# Designing a minibinder against the toxin RelE

The target is addiction module toxin RelE from Thermodesulfobacteriota: MSQRQLKQSLEYKQKIREYAKNLSKRYRPEIAGVFIKDVGLAQKRISDNNEVGTSVPYIMLGQQVVLRELYFTSGAAKYCIVYDIFDDHLGLVTLWHGTGARAADDLVRLWKR

The starting binder has 63 residues: MTKEDAEELVERVESLKPKNEEEGRRELRRIVDEMKREGKVSSDDAPFVFHYAFKDLRARMNQ

In silico complex, binder last:
């Protein structure tokens, strides 16, 4: 089976920019660079093994969908990539800072602005 | 995509009566491409919107 290419949602891209900007402002630009590198390494883990993340149920527009969560650390902070396996792509749905039970949250952000 | 845009997508997809999955895929692609052209769906989100809308359409066809 061919390796799936990664696709990033708009929210995922926005979270990357938001977190990088906040790290650069609070600390130094090089800390934001480390974060970007760590995100890339986590994305590579998903690309190398699409099932590496833990399956977690979410609610999307009133429907239960099962997404995968991959946690990674950058500096002293923990982050979570939320993704799904499409037929021919990997979909990076969002990125969260911190930990917690997000399984029951209504994940309408793809549809809501 | 706003909530209003998402509701529009759902209504348009619910109106589809495709004969098979191939026709469903084509009709949904047309809808998503139209909404993308109208600025209601970003290029980044289009593959995601298509994926989940098609899962819903396929589930409905199999009932």
């Amino acid at each position: 089976m061919s390796q799936r290419q990664l696709k990033q949602s708009l929210e995922y891209k926005q979270k990357i920019r938001e977190y990088a900007k906040n790290l650069s402002k609070r600390y130094r630009p090089e800390i934001a660079g480390v974060f970007i590198k760590d995100v890339g390494l986590a994305q590579k883990r998903i690309s190398d093994n699409n099932e590496v993340g833990t399956s977690v149920p979410y609610i999307m527009l009133g429907q239960q969908v099962v997404l995968r969560e991959l946690y990674f650390t950058s500096g002293a902070a923990k982050y979570c990539i939320v993704y799904d396996i499409f037929d021919d792509h990997l979909g990076l749905v969002t990125l969260w800072h911190g930990t917690g039970a997000r399984a029951a949250d209504d994940l309408v952000r793809l549809w809501k602005r | 995509m706003t909530k209003e845009d998402a509701e529009e997508l759902v209504e348009r997809v619910e109106s589809l009566k495709p004969k098979n999955e191939e026709e469903g895929r084509r009709e949904l692609r047309r809808i998503v491409d139209e909404m993308k052209r109208e600025g209601k769906v970003s290029s980044d989100d289009a593959p995601f919107v298509f994926h989940y809308a098609f899962k819903d359409l396929r589930a409905r066809m199999n009932q």

The binder's third helix lies across target strands and loops, with F48 against target K7–S9, F86 and G91–V93. Its N-terminal end meets target W111–R113. All structures and binding effects here are model predictions, so experiments might disagree.

## Trial 1: M1->R + P47->V + H51->M

Is this variant a tighter or looser binder than the start?

Prediction: Far looser. No reliable pose emerges. The replaced residues touched target W111, K7 and F86 respectively, and any of these substitutions could be responsible.

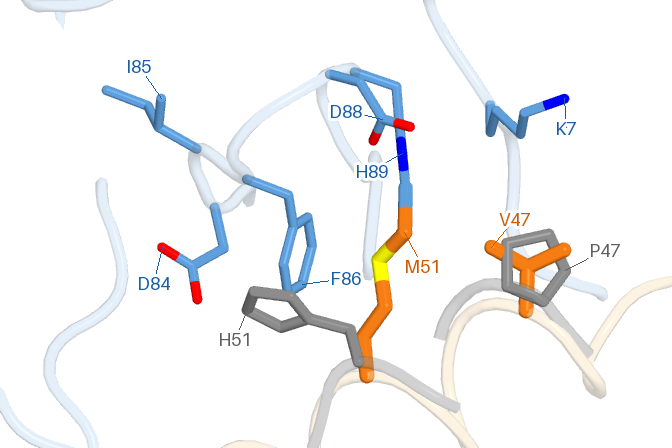
H51->M and P47->V near target K7 and F86, with old side chains gray, new ones orange and target residues blue. Here and below, any dashes link polar atoms that lie close in one sampled model; the description keeps to bonds found in a majority of the models.

## Trial 2: T2->A + P47->S + H51->F

How is the thermodynamic favorability of binding affected?

Prediction: It goes down. Binder F51 keeps histidine's contact with target F86, but S47 only grazes target K7. Losing proline's packing may be the cost.

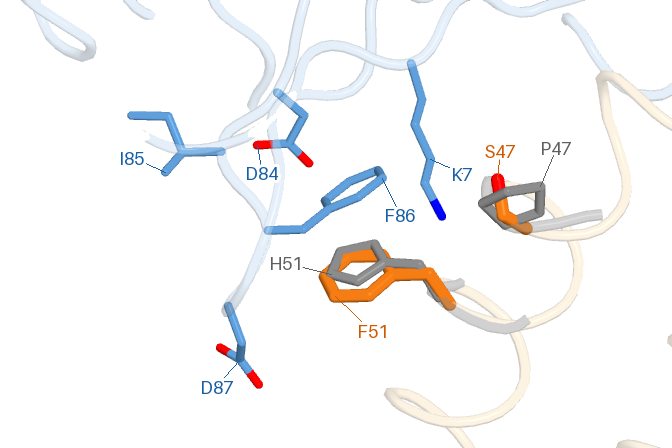
H51->F and P47->S near target K7 and F86.

## Trial 3: M1->Q + A6->T + F48->Y

What happens to binding?

Prediction: It gets much weaker. The binder has no dependable placement. Two nonpolar neighbors of target W111 turn polar as the central ring gains a hydroxyl.

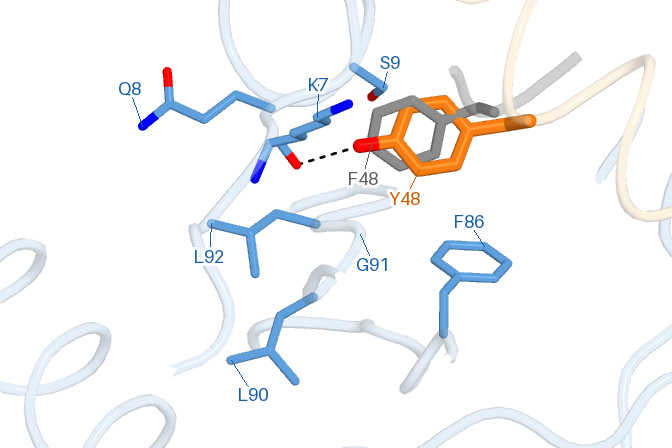
F48->Y near target S9, F86 and L92.

## Trial 4: M1->A + A6->V + F48->Y

Does this variant bind more tightly or loosely?

Prediction: More loosely. Binder Y48 fits, hydrogen bonding to the backbone of target K7, S9 and L92, and V6 still meets target W111. A1 loses methionine's contacts, which may outweigh the new bonds.

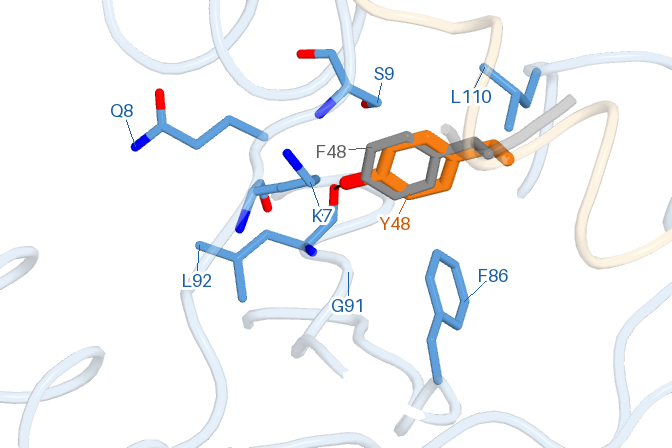
F48->Y near target K7, S9 and L92.

## Trial 5: K3->G + D44->H + Y52->K

Does binding become more or less favorable?

Prediction: Much less. The pose is uncertain. Binder D44 formed a salt bridge with target K13, while Y52 lay against target M60 and F86. Histidine lacks the negative charge, and lysine probably suits that greasy patch poorly.

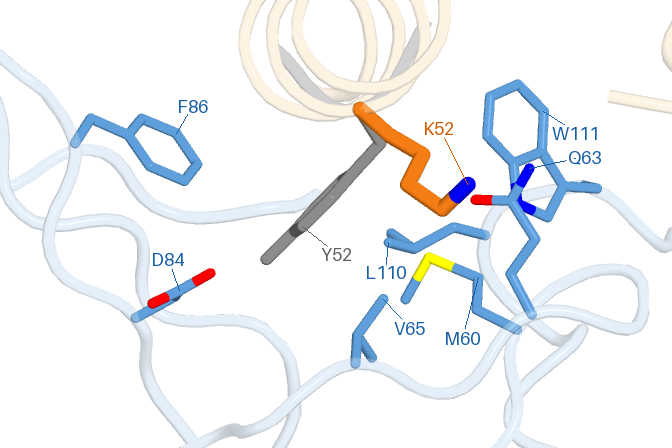
Y52->K overlaid on the earlier pose, near target M60, D84 and F86.

## Trial 6: K3->L + D44->F + F48->Q

What do these substitutions do to binding?

Prediction: They weaken it greatly. No convincing complex forms. Plausibly, the chemistry is backwards: a hydrophobic ring replaces target K13's charged partner, and a polar amide replaces the central ring.

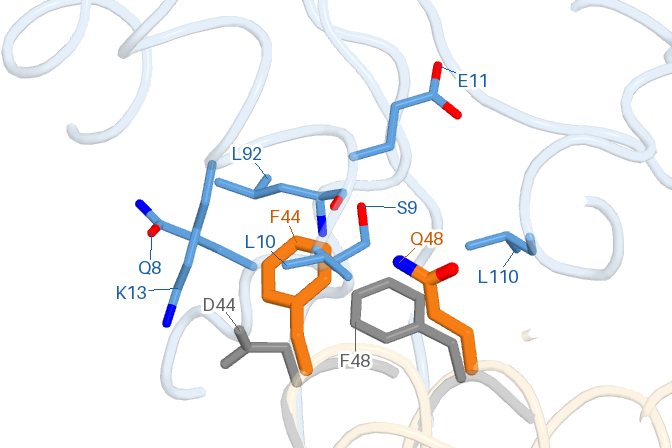
F48->Q and D44->F overlaid on the earlier pose, near target S9, K13 and L92.

## Trial 7: A6->E + L9->P + F48->K

Is this a tighter or looser binder?

Prediction: Far looser. Its position is unresolved. Charges replace nonpolar contacts with target W111 and L92, and proline may disrupt the binder's first helix.

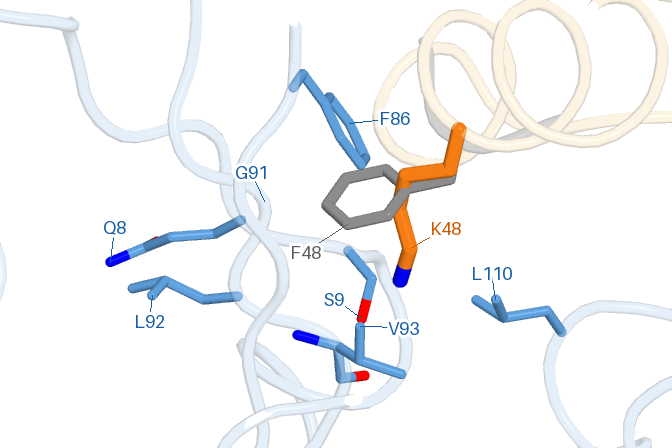
F48->K overlaid on the earlier pose, near target F86, L92 and V93.

## Trial 8: D45->K + P47->A + Y52->M

How does the favorability of binding change?

Prediction: It falls sharply. No pose is trustworthy. Lysine cannot accept the hydrogen bond that binder D45 made with the backbone of target L10, and two packing rings disappear too.

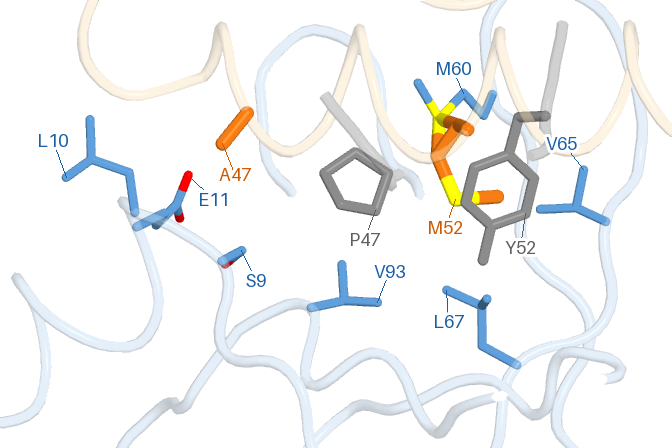
Y52->M and P47->A near target S9, M60 and V65.

## Trial 9: M1->V + D45->F + H51->Y

What happens to binding with this set?

Prediction: It gets much weaker. Again the binder finds no clear placement. Phenylalanine's side chain cannot hydrogen bond to target L10 either, though the companion substitutions may share the blame.

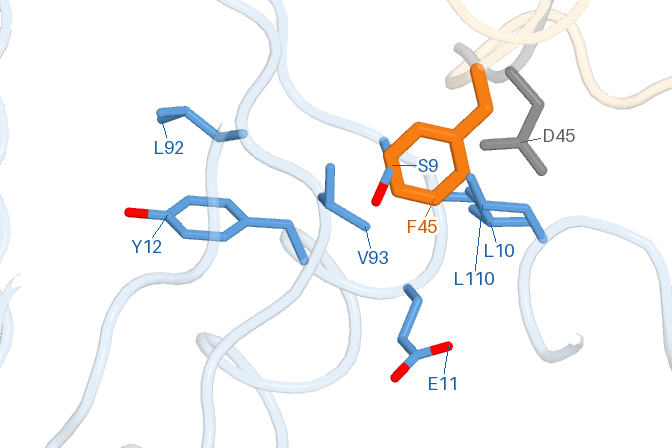
D45->F overlaid on the earlier pose, near target S9, L10 and E11.

## Trial 10: M1->F + L9->I + F48->W

Is the fit tighter or looser?

Prediction: Far looser. The pose is unreliable although all three positions stay hydrophobic. Tryptophan may be too bulky for the cleft by target F86 and L92.

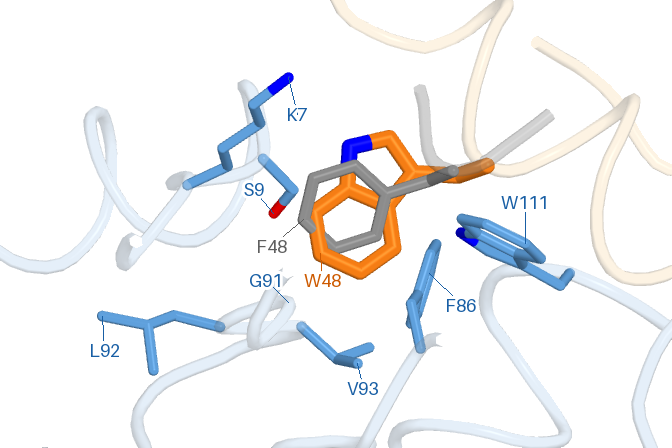
F48->W near target F86, G91 and L92.

## Trial 11: T2->S + K3->P + V10->M

How is binding favorability affected?

Prediction: It goes up. Binder V10 had no lasting target contact, whereas the longer M10 reaches target L61 and R113. That arginine also gains packing from binder A6 and salt bridges from E7 and E14. S2 and P3 only brush the target, so methionine is the likeliest contributor, though it is not tested alone. All three carry forward into the running best.

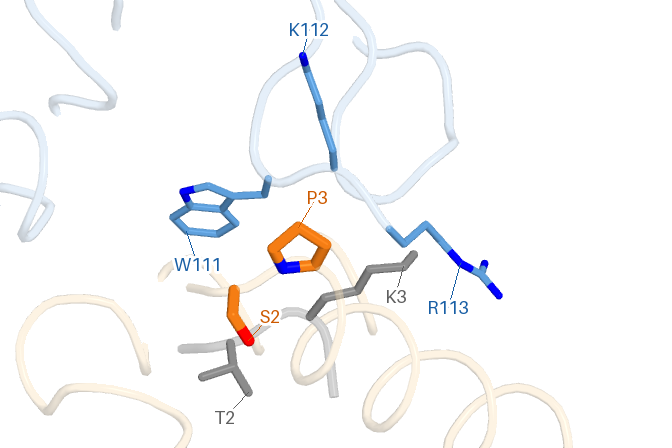
K3->P and T2->S near target W111, K112 and R113.

## Trial 12: E7->A + Y52->F + A59->R

What happens to binding here?

Prediction: It is roughly unchanged. Binder F52 gives up tyrosine's hydrogen bonds but reaches target V93, while binder H51 and K55 take over polar contact with target D84. R59 skims target Q63. A7 loses the salt bridge to target R113, perhaps cancelling a gain. The running best stands.

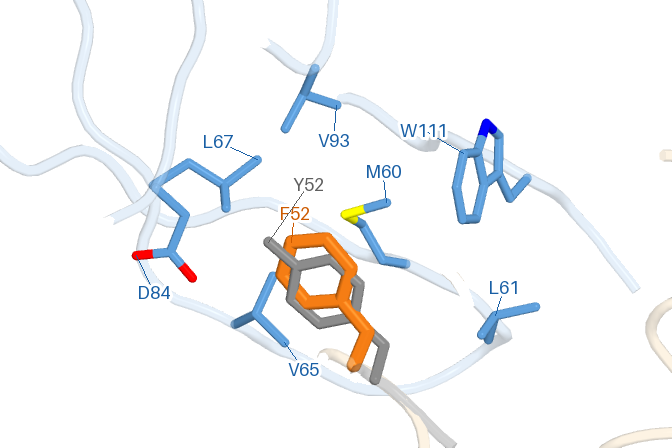
Y52->F near target M60, D84 and V93.

## Trial 13: E11->Q + D44->S + Y52->F

Relative to the running best, is this variant tighter or looser?

Prediction: Far looser. The binder docks differently, and S44 lacks the salt bridge to target K13. Since F52 was tolerated in the previous trial, losing negative charge at 44, or possibly 11, is the likelier cause.

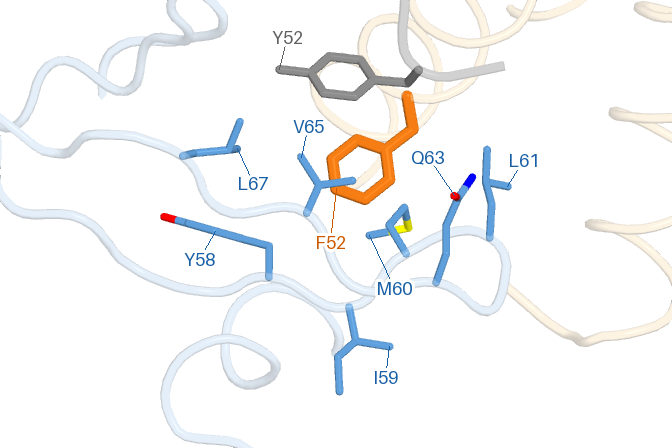
Y52->F near target M60, L61 and V65.

## Trial 14: P3->F + E7->D + Y52->K

Does favorability rise or fall?

Prediction: It falls steeply. Binder F3 reaches target W111 and K52 hydrogen bonds to target Q63, but the pose shifts. Target R113 loses its contacts with binder positions 6, 7, 10 and 14. Binder E21 and R25 also approach like charges, target D88 and K7, probably adding repulsion.

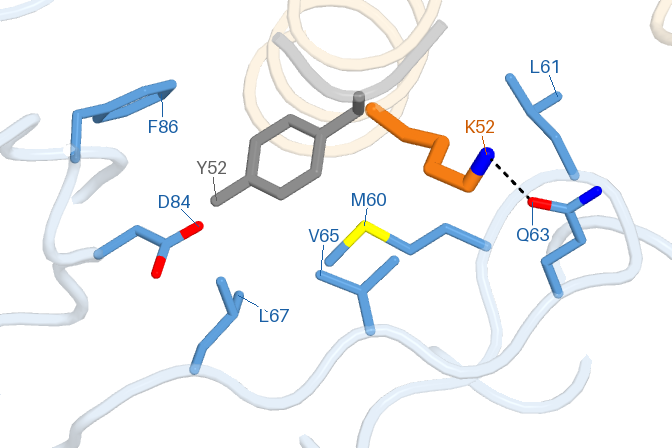
Y52->K near target M60, Q63 and V65.

## Trial 15: E11->P + S42->K + D45->S

What becomes of binding?

Prediction: It gets much weaker. No well-defined pose remains. Proline may distort the helix facing target R113, and serine may be too short to replace binder D45 against target L10 and W111.

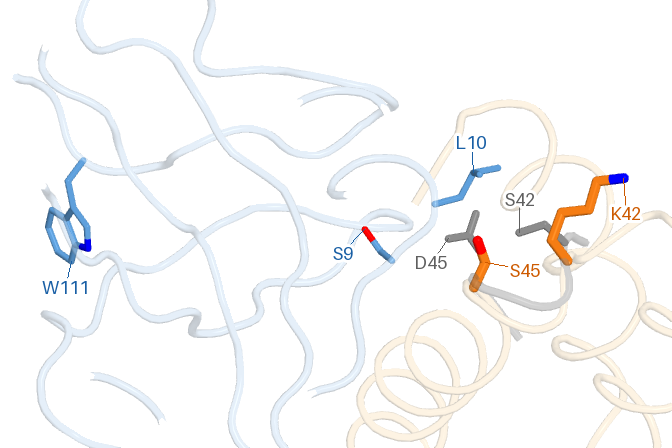
D45->S and S42->K near target S9, L10 and W111.

## Trial 16: E27->L + Y52->F + A59->R

Is this variant tighter or looser than the running best?

Prediction: Tighter. Binder F52 nestles against target M60, V65, L67 and V93, and R59 hydrogen bonds to target Q63. Binder H51 and K55 again engage target D84, and L9 meets target L61.

Unlike trial 12, this variant keeps E7, suggesting that its salt bridge matters. L27 also differs and could help indirectly, though it makes no lasting target contact. All three substitutions carry forward.

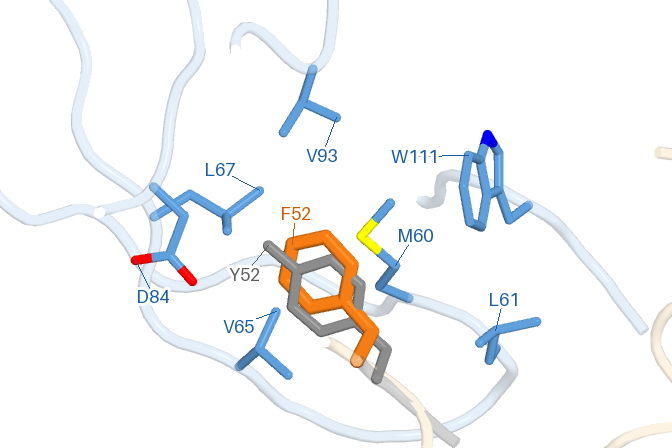
Y52->F near target M60, V65, L67 and V93.

## Trial 17: M10->A + F48->S + R59->Y

How does binding favorability respond?

Prediction: It drops sharply. The placement becomes uncertain. Small side chains probably leave gaps at target L61 and the central cleft, while arginine's bond to target Q63 is removed.

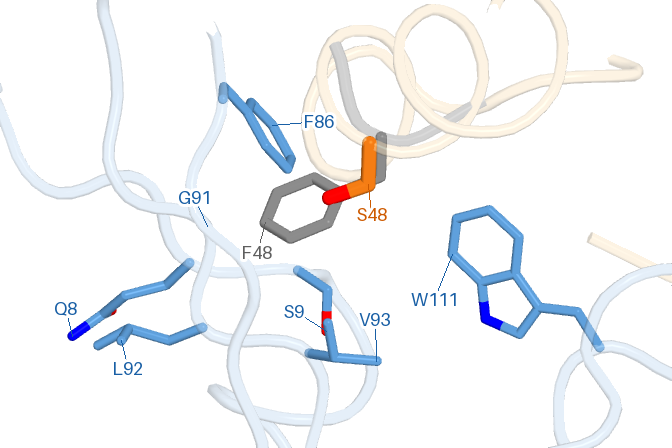
F48->S overlaid on the earlier pose, near target F86, L92 and W111.

## Trial 18: D44->S + F48->Y + R59->Q

What happens to binding with these changes?

Prediction: It gets much weaker. No credible pose appears. Tyrosine could dock in trial 4, so suspicion falls on losing the salt bridge to target K13, though nothing isolates it.

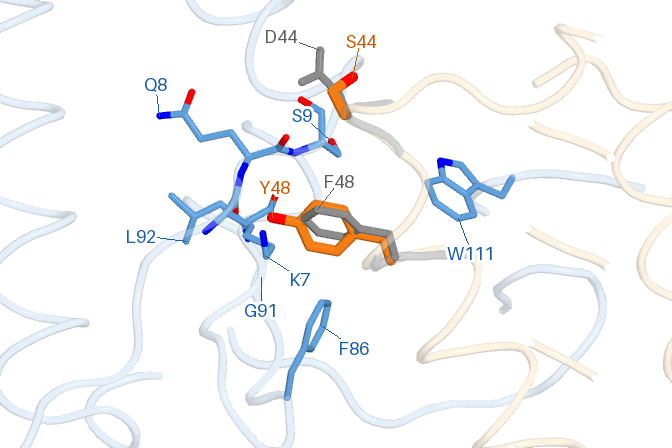
F48->Y and D44->S overlaid on the earlier pose, near target S9, F86 and L92.

## What this target wants

The best design comes from trial 16 and combines T2->S + K3->P + V10->M + E27->L + Y52->F + A59->R. It has a confidently modelled interface and is predicted to bind far better than the start: MSPEDAEELMERVESLKPKNEEEGRRLLRRIVDEMKREGKVSSDDAPFVFHFAFKDLRRRMNQ

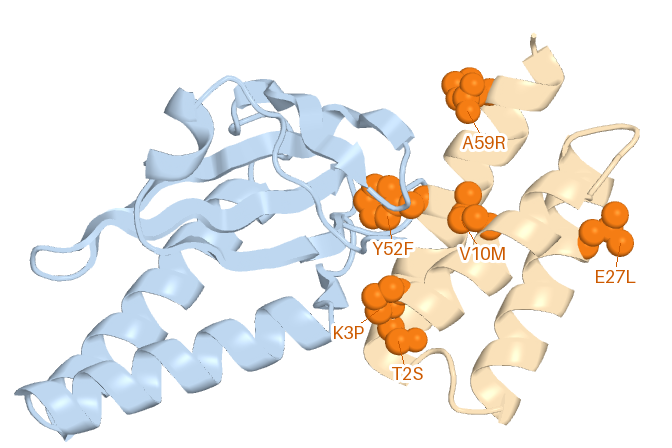
The final complex, with the target pale blue, the binder pale orange and changed side chains as orange spheres.

The predictions favor a hydrophobic center: binder F48 in the cleft by target F86 and L92, F52 against target M60, V65 and L67, and P47 and V49 alongside. On the first helix, they favor L9 and a long nonpolar M10 against target L61.

Around that center, they favor matched polar partners. Binder D44 pairs with target K13, D45 with the backbone of target L10, and E7 and E14 with target R113. Binder H51 and K55 meet target D84, and R59 meets target Q63.

They disfavor replacing F48, D44, D45 or P47, putting lysine at 52, and placing proline in the middle of the first helix. Every trial combined substitutions, so these preferences for individual positions remain inferences.